# A Helical Minibinder for an XRE-Family Transcriptional Regulator

The surface in question lies in the C-terminal part of a Rhodocyclales transcriptional regulator with an XRE-family helix-turn-helix domain. It is formed by two helical stretches and their neighboring loops, and the binder is a 64-residue miniprotein.

Target sequence: MAKSQVDDERQRARALTGERLRSARETNGFSQRQVAEVLGLTKLSVLQYEAGRTTFPTDLLPRLDLLGIDSAWVATGIPSLERKESRGVFSEVLTWVRREAAIHELQVSPEQEVDLAWFVFRRLSPQSDVGGLSPAVFEEALEAAEVGL

Starting binder sequence: SRRAELRRLRRKFARLQRWYDFALRRYAEARDAGDVDLEKYFDEYIGDLKTMMGEVEAEIRALQ

Here is the predicted structure of the unmutated complex.
Amino acid sequence: MAKSQVDDERQRARALTGERLRSARETNGFSQRQVAEVLGLTKLSVLQYEAGRTTFPTDLLPRLDLLGIDSAWVATGIPSLERKESRGVFSEVLTWVRREAAIHELQVSPEQEVDLAWFVFRRLSPQSDVGGLSPAVFEEALEAAEVGL
Amino acid sequence: SRRAELRRLRRKFARLQRWYDFALRRYAEARDAGDVDLEKYFDEYIGDLKTMMGEVEAEIRALQ
Repeated sequence: MAKSQVDDERQRARALTGERLRSARETNGFSQRQVAEVLGLTKLSVLQYEAGRTTFPTDLLPRLDLLGIDSAWVATGIPSLERKESRGVFSEVLTWVRREAAIHELQVSPEQEVDLAWFVFRRLSPQSDVGGLSPAVFEEALEAAEVGL
Repeated sequence: SRRAELRRLRRKFARLQRWYDFALRRYAEARDAGDVDLEKYFDEYIGDLKTMMGEVEAEIRALQ
């Protein structure tokens, strides 16, 4: 029973990682064959990873970065700040948080601003931008950080 | 506990209601000032707050 629950969670994690790998590959314009060549694998192996049929090897994650793919995001769903583009998005989120706080007439510390920005940023995909952020997203961040109570 | 959760949800509803009243006021101010961007912002926020308050009410009813 407990072992079966762990196996189900592991299958779900493989499926999510596989979906993100496929999304990142397609967004960057790569075929499965091209990714396979960089990883030292067959096209079939890449297909199986994307389908969540096998666990993606952690020692191959650095090679995804060579393709410009955010390997941390593929593995965990949380974008890395190692990439300049991701730091740029985080900066835009931080600016957005400051504007939202002013609109809500909230006094927030620099530390609270970063915490709010991190809450929002870590839920974005690498291809997202701040244009899709809504007032509801800010309210969720305030609740999670217990700010403005 | 069930009682503690109900208390938490009622506090959350009260807080959302205060933001809702705030948003209504700011919406009217933005409209009167001709601030189209703020008017749109608060129109969206009002809608989101209504949705969130409805969800909290449903949770409260489920626990009563």

One target stretch carries Glu100, Ile103 and His104, followed by Glu105 in a loop. The other runs from Ser134 through Pro135, Ala136, Glu139, Glu140, Leu142 and Glu143, with Leu149 at the chain's end. All structures and binding effects described here are computed predictions, not laboratory measurements.

Each variant is built from and compared with the reference, the best design so far. Mutated residues always belong to the binder, and their contact partners to the target. The first reference is the starting design, which has no reliably predicted placement on the target.

1. Tyr45Arg, Asp48Gly and Arg61Leu alter the binder's second helix, where no contacts can yet be assigned. The variant is predicted to be the weaker binder. It also lacks a dependable placement, so contacts cannot explain the difference.

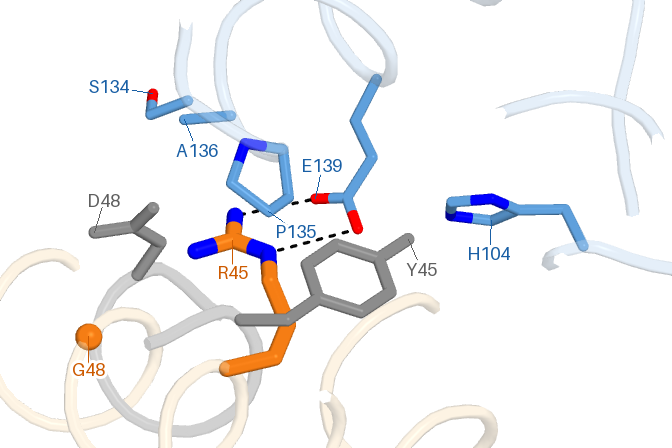
Tyr45Arg and Asp48Gly near target His104, Pro135 and Glu139, with old side chains gray, new ones orange and target residues blue. Each close-up shows one of several predicted models, with close polar atoms joined by dashes; the description keeps to bonds found in a majority of the models.

2. Phe22Arg in the first helix and Tyr41Lys and Phe42Asp in the second replace aromatic residues, none with known partners, by charged ones. Probably, they leave the binder holding the target less tightly. Its position remains uncertain, and no single mutation can be blamed.

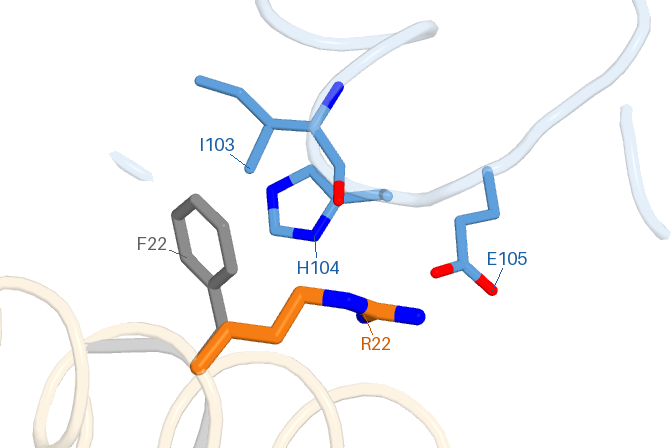
Phe22Arg with target Ile103, His104 and Glu105, the old binder laid onto the new pose.

3. Phe22Tyr adds a hydroxyl to a ring with no assignable contacts. Versus the reference, this variant is probably the stronger binder. A well-defined complex emerges, with Tyr22 hydrogen-bonding to His104 and resting against His104 and Leu149. The hydroxyl plausibly fixes an orientation that the bare ring leaves open. This variant becomes the reference.

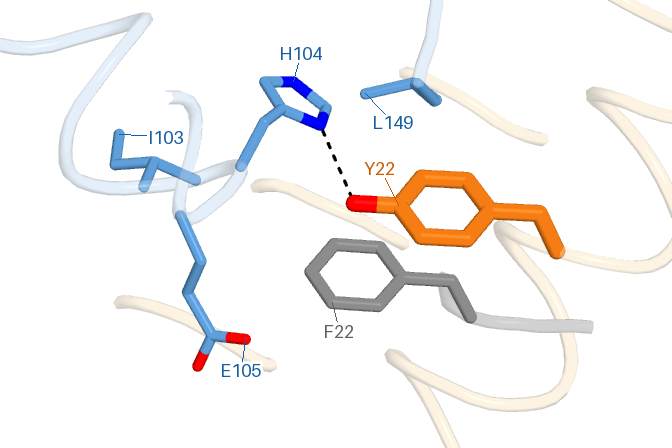
Phe22Tyr with target Ile103, His104, Glu105 and Leu149.

4. Leu16Lys, Phe42Gln and Glu44Leu are made together. Leu16 grazes Glu139, Phe42 lies against Ile103 and His104, and Glu44 against Pro135. Binding is likely much looser. The complex is no longer well defined; loss of the Phe42 ring is a possible cause, though not an isolated one.

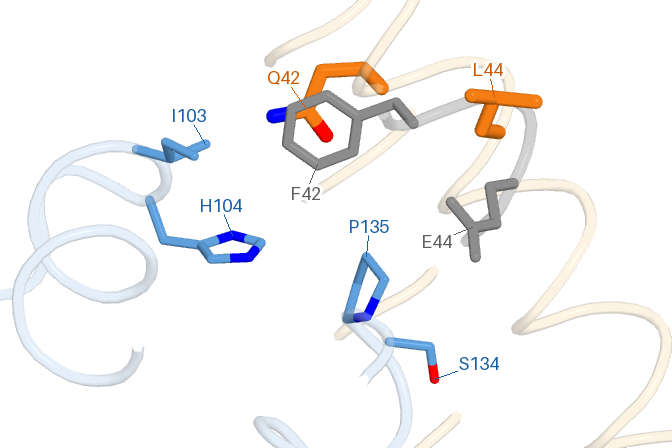
Phe42Gln and Glu44Leu with target Ile103, His104, Ser134 and Pro135.

5. Tyr41Phe removes the hydroxyl from a residue that hydrogen-bonds to Glu100 and His104 and packs against them, Ile103 and Pro135. The variant is predicted to be by far the weaker binder, with no reliable placement. Since the ring remains, the hydrogen bonds appear central to positioning the second helix.

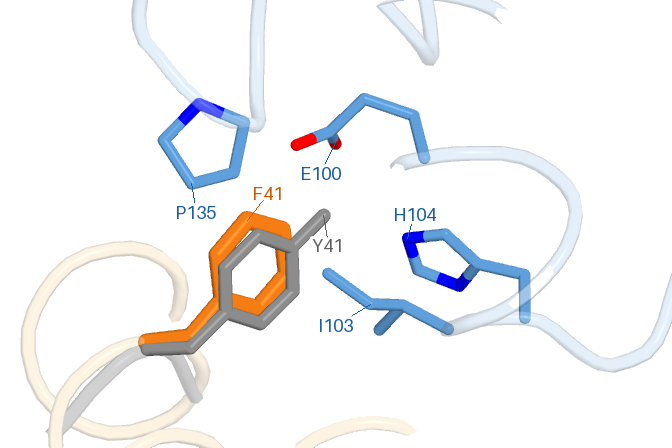
Tyr41Phe with target Glu100, Ile103, His104 and Pro135, the variant laid onto the earlier pose.

6. Leu38Trp enlarges a second-helix side chain that rests on Ile103. It probably leaves the binder holding the target much less tightly. No trustworthy complex results, perhaps because the rigid indole cannot fit where leucine does.

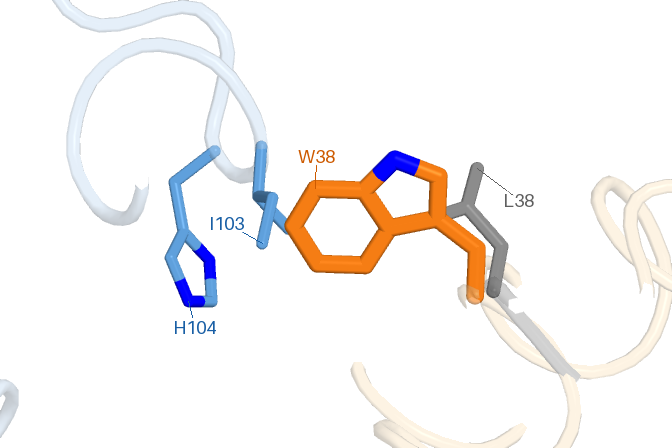
Leu38Trp with target Ile103 and His104, the variant laid onto the earlier pose.

7. Glu29Arg reverses the charge of a first-helix residue that has no persistent partner. Versus the reference, the variant is probably the stronger binder. Arg29 forms a salt bridge with Glu105, apparently supplying attraction where glutamate could only repel. This variant becomes the reference.

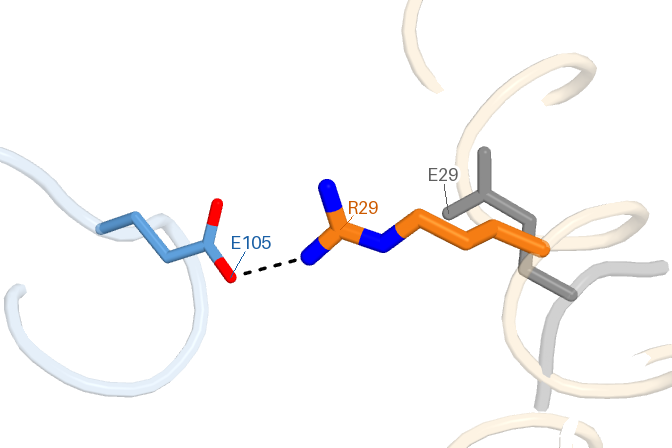
Glu29Arg with target Glu105.

8. Asp48Tyr replaces a short acidic side chain lying against Ala136. Binding is likely looser. Tyr48 makes no lasting contact, which suggests that a bulky ring finds no seat at the start of this target helix.

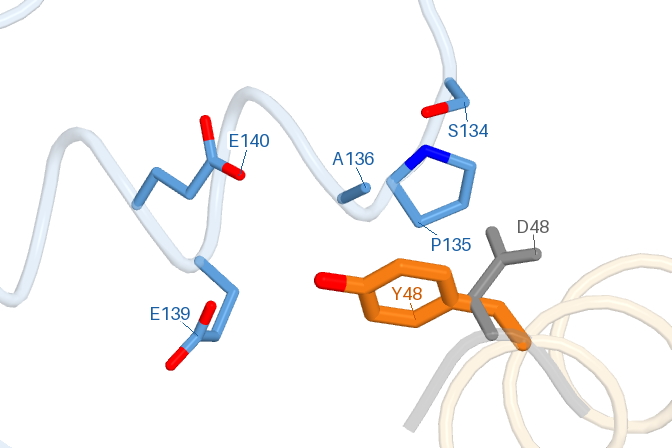
Asp48Tyr with target Ser134, Pro135, Ala136, Glu139 and Glu140.

9. Tyr41Phe, now alongside Arg29, again removes the group that bonds to Glu100 and His104. The variant is predicted to be much the weaker binder. Its placement is uncertain, so the added salt bridge does not seem to compensate.

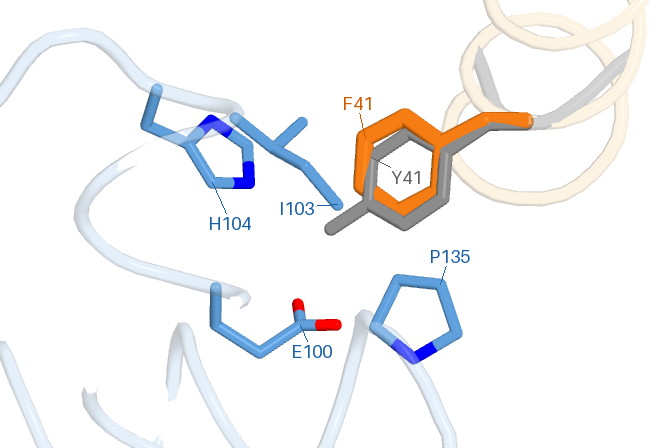
Tyr41Phe with target Glu100, Ile103, His104 and Pro135, the variant laid onto the earlier pose.

10. Tyr41Val, Glu44Asp and Tyr45Phe alter three residues that meet Pro135. Tyr41 also bonds to Glu100 and His104, while Tyr45 lies against His104 and Glu139. Probably, the binder holds far less tightly. It has no settled position. Losing Tyr41 could alone account for this, so little is learned about the other mutations.

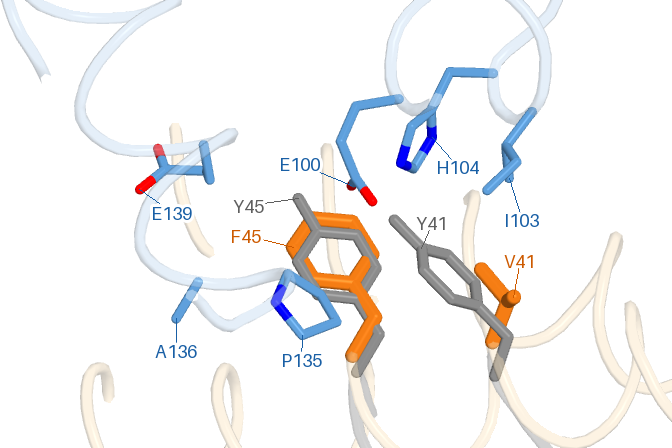
Tyr41Val and Tyr45Phe near target Glu100, His104, Pro135 and Glu139, the variant laid onto the earlier pose.

11. Tyr22Arg, Glu44Ala and Tyr45Phe change the residues that meet, respectively, His104 and Leu149; Pro135; and His104, Pro135 and Glu139. Versus the reference, this is probably the weaker binder. Arg22 bonds to the His104 backbone and still touches Leu149, but no longer packs against His104. Ala44 loses Pro135, whereas Phe45 adds Ala136. Elsewhere, binder Trp19 gains contact with His104, and binder Arg15 trades its Glu143 salt bridge for a hydrogen bond to the Val147 backbone. The losses seem to outweigh the gains, but no mutation is isolated.

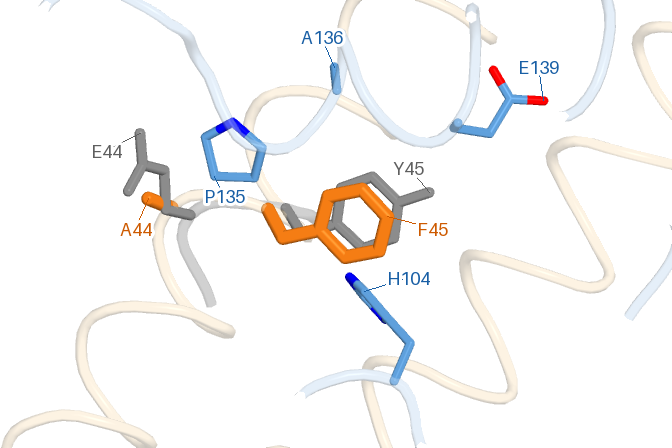
Tyr45Phe and Glu44Ala with target His104, Pro135, Ala136 and Glu139.

12. Arg29Ile substitutes a hydrophobic side chain for one paired with Glu105. Binding is likely looser. Ile29, like the original glutamate, has no stable partner, suggesting that arginine helps through its own salt bridge and not merely by removing a negative charge.

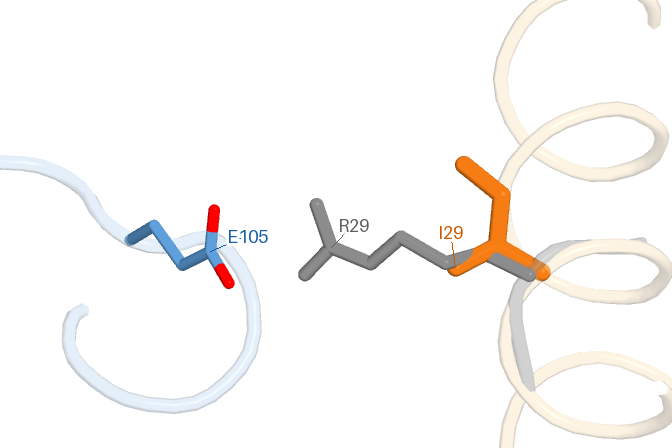
Arg29Ile with target Glu105.

13. Tyr22His, Tyr41Glu and Phe42Trp change three rings that meet His104, of which Tyr41 also bonds to Glu100. The variant is predicted to be by far the weaker binder, and cannot be placed reliably. Glu41 would set like charges together at Glu100, though the other mutations may contribute.

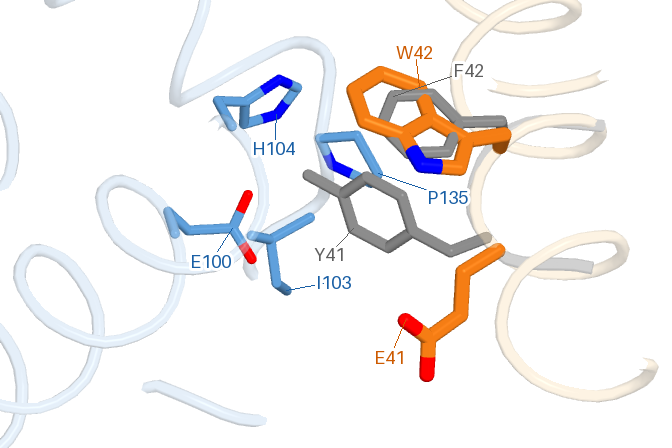
Tyr41Glu and Phe42Trp with target Glu100, Ile103, His104 and Pro135, the variant laid onto the earlier pose.

14. Phe42Tyr adds a hydroxyl to the ring lying against Ile103 and His104. It probably leaves the binder holding less tightly. Tyr42 keeps that packing and hydrogen-bonds to His104, while binder Trp19 gains contact with His104 and Tyr22 bonds to its backbone. Binder Arg15, however, again exchanges the Glu143 salt bridge for the Val147 backbone. An added hydrogen bond may thus come at the cost of a more valuable interaction elsewhere.

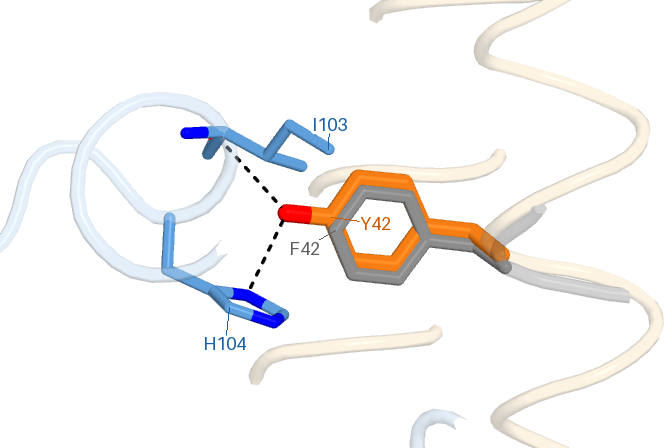
Phe42Tyr with target Ile103 and His104.

15. Arg26Asn shortens a first-helix residue that forms a salt bridge with Glu105 and bonds to the Ile103 backbone. Versus the reference, this is probably a much weaker binder. The defined complex is lost; asparagine presumably lacks both the reach and the charge to hold this helix end and loop.

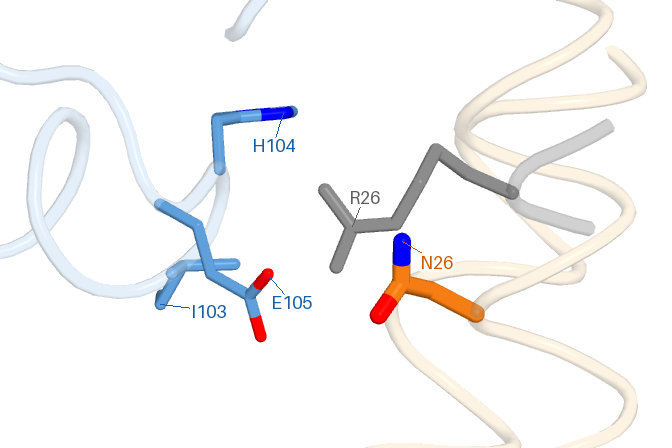
Arg26Asn with target Ile103, His104 and Glu105.

16. Arg15Gln neutralizes a first-helix residue that lies against Glu143 and forms a salt bridge with it. Binding is likely far looser. Gln15 still touches Glu143, and binder Trp19 gains a hydrogen bond to Glu139, but the salt bridge is gone. Charge appears to matter more here than contact alone.

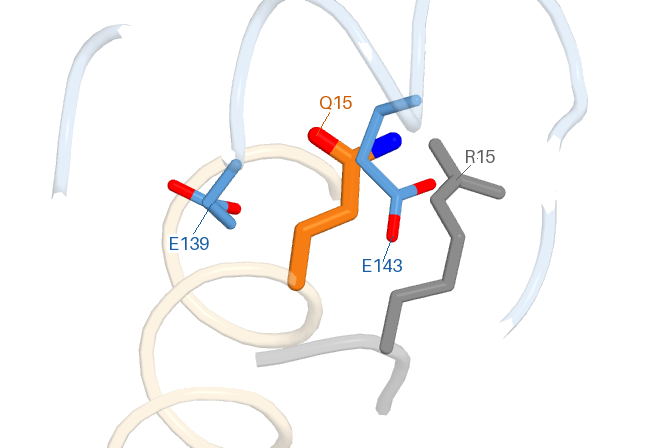
Arg15Gln with target Glu139 and Glu143.

17. Phe42Leu puts an aliphatic side chain in place of the ring against Ile103 and His104. The variant is predicted to be much the weaker binder, with no dependable placement. Hydrophobicity alone seems insufficient, and the broad, flat face of phenylalanine probably matters.

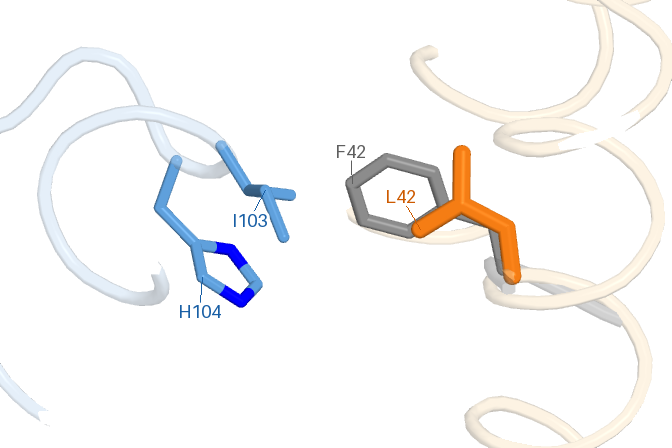
Phe42Leu with target Ile103 and His104, the variant laid onto the earlier pose.

18. Tyr45Phe, Asp48Glu and Met52Lys run along one face of the second helix. Tyr45 meets His104, Pro135 and Glu139, Asp48 rests on Ala136, and Met52 only brushes Ala136, Glu139 and Glu140. Probably, the binder now holds far more tightly. Phe45 extends its packing to Ala136. The longer Glu48 stays against Ala136 and hydrogen-bonds to its backbone and to Ser134, much as a capping residue would at a helix's start. Lys52 forms salt bridges with Glu139 and Glu140. Each change is plausibly useful, but their shares cannot be separated. All three pass into the new reference.

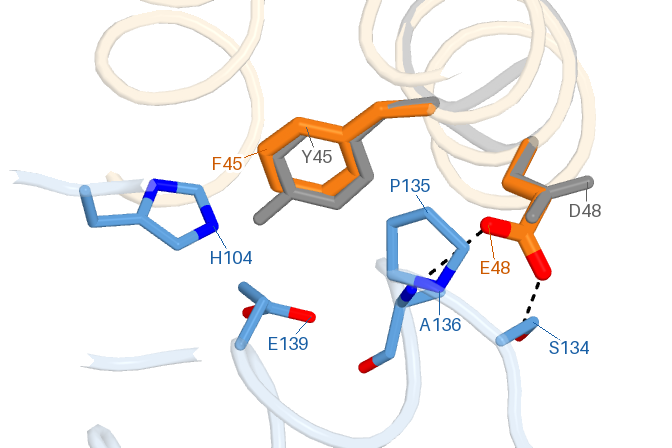
Tyr45Phe and Asp48Glu near target Ser134, Pro135, Ala136 and Glu139, the old binder laid onto the new pose.

19. Tyr41Phe removes the hydroxyl bonded to Glu100 and His104, this time with Phe45, Glu48 and Lys52 present. Versus the reference, it is probably a far weaker binder. Its placement is once more uncertain, suggesting that even the extended interface depends on this tyrosine.

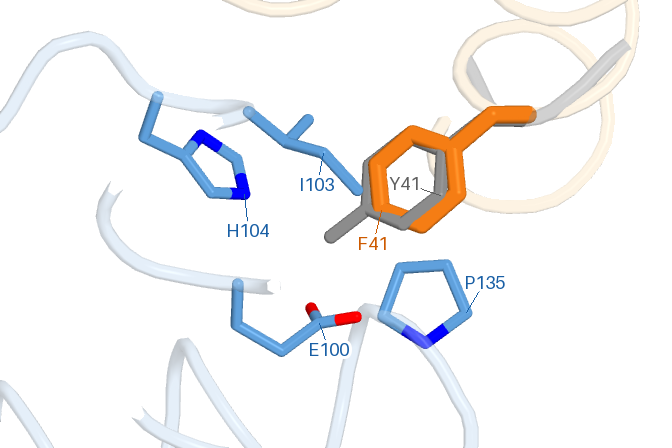
Tyr41Phe with target Glu100, Ile103, His104 and Pro135, the variant laid onto the earlier pose.

The best design overall is variant 18, carrying Phe22Tyr, Glu29Arg, Tyr45Phe, Asp48Glu and Met52Lys. It has a confidently modelled interface and is predicted to bind far better than the starting design.

Final binder sequence: SRRAELRRLRRKFARLQRWYDYALRRYARARDAGDVDLEKYFDEFIGELKTKMGEVEAEIRALQ

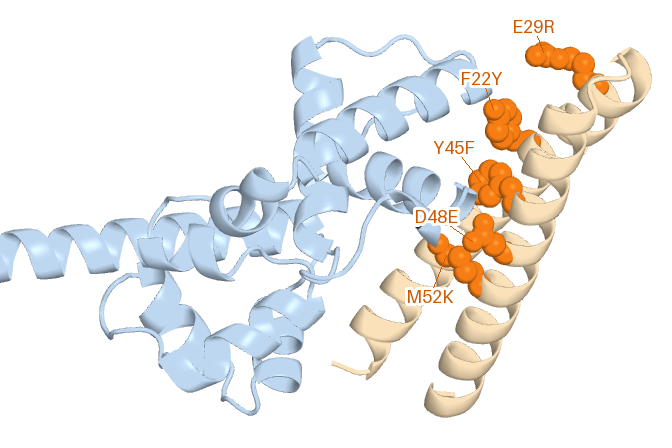
The whole final complex, with the target pale blue, the binder pale orange and the side chains that differ from the start as orange spheres.

The predictions favor an aromatic cluster around target Ile103, His104 and Pro135. Binder positions 22 and 41 call for tyrosine, offering both packing and hydrogen bonding, and position 42 for phenylalanine. Leu38, Glu44 and Phe45 add packing, while Trp19, never varied, covers target Glu139, Leu142 and Leu149.

Around this cluster, the predictions favor long, positive side chains facing the target's glutamates: Arg15 for Glu143, and Arg26 and Arg29 for Glu105. Lys52, facing Glu139 and Glu140, and Glu48, reaching Ser134 and the Ala136 backbone, are supported only as a set with Phe45. The changes to avoid are removing the Tyr41 hydroxyl, neutralizing those arginines, placing bulky rings at 38 or 48, and replacing Phe42, even with a close relative.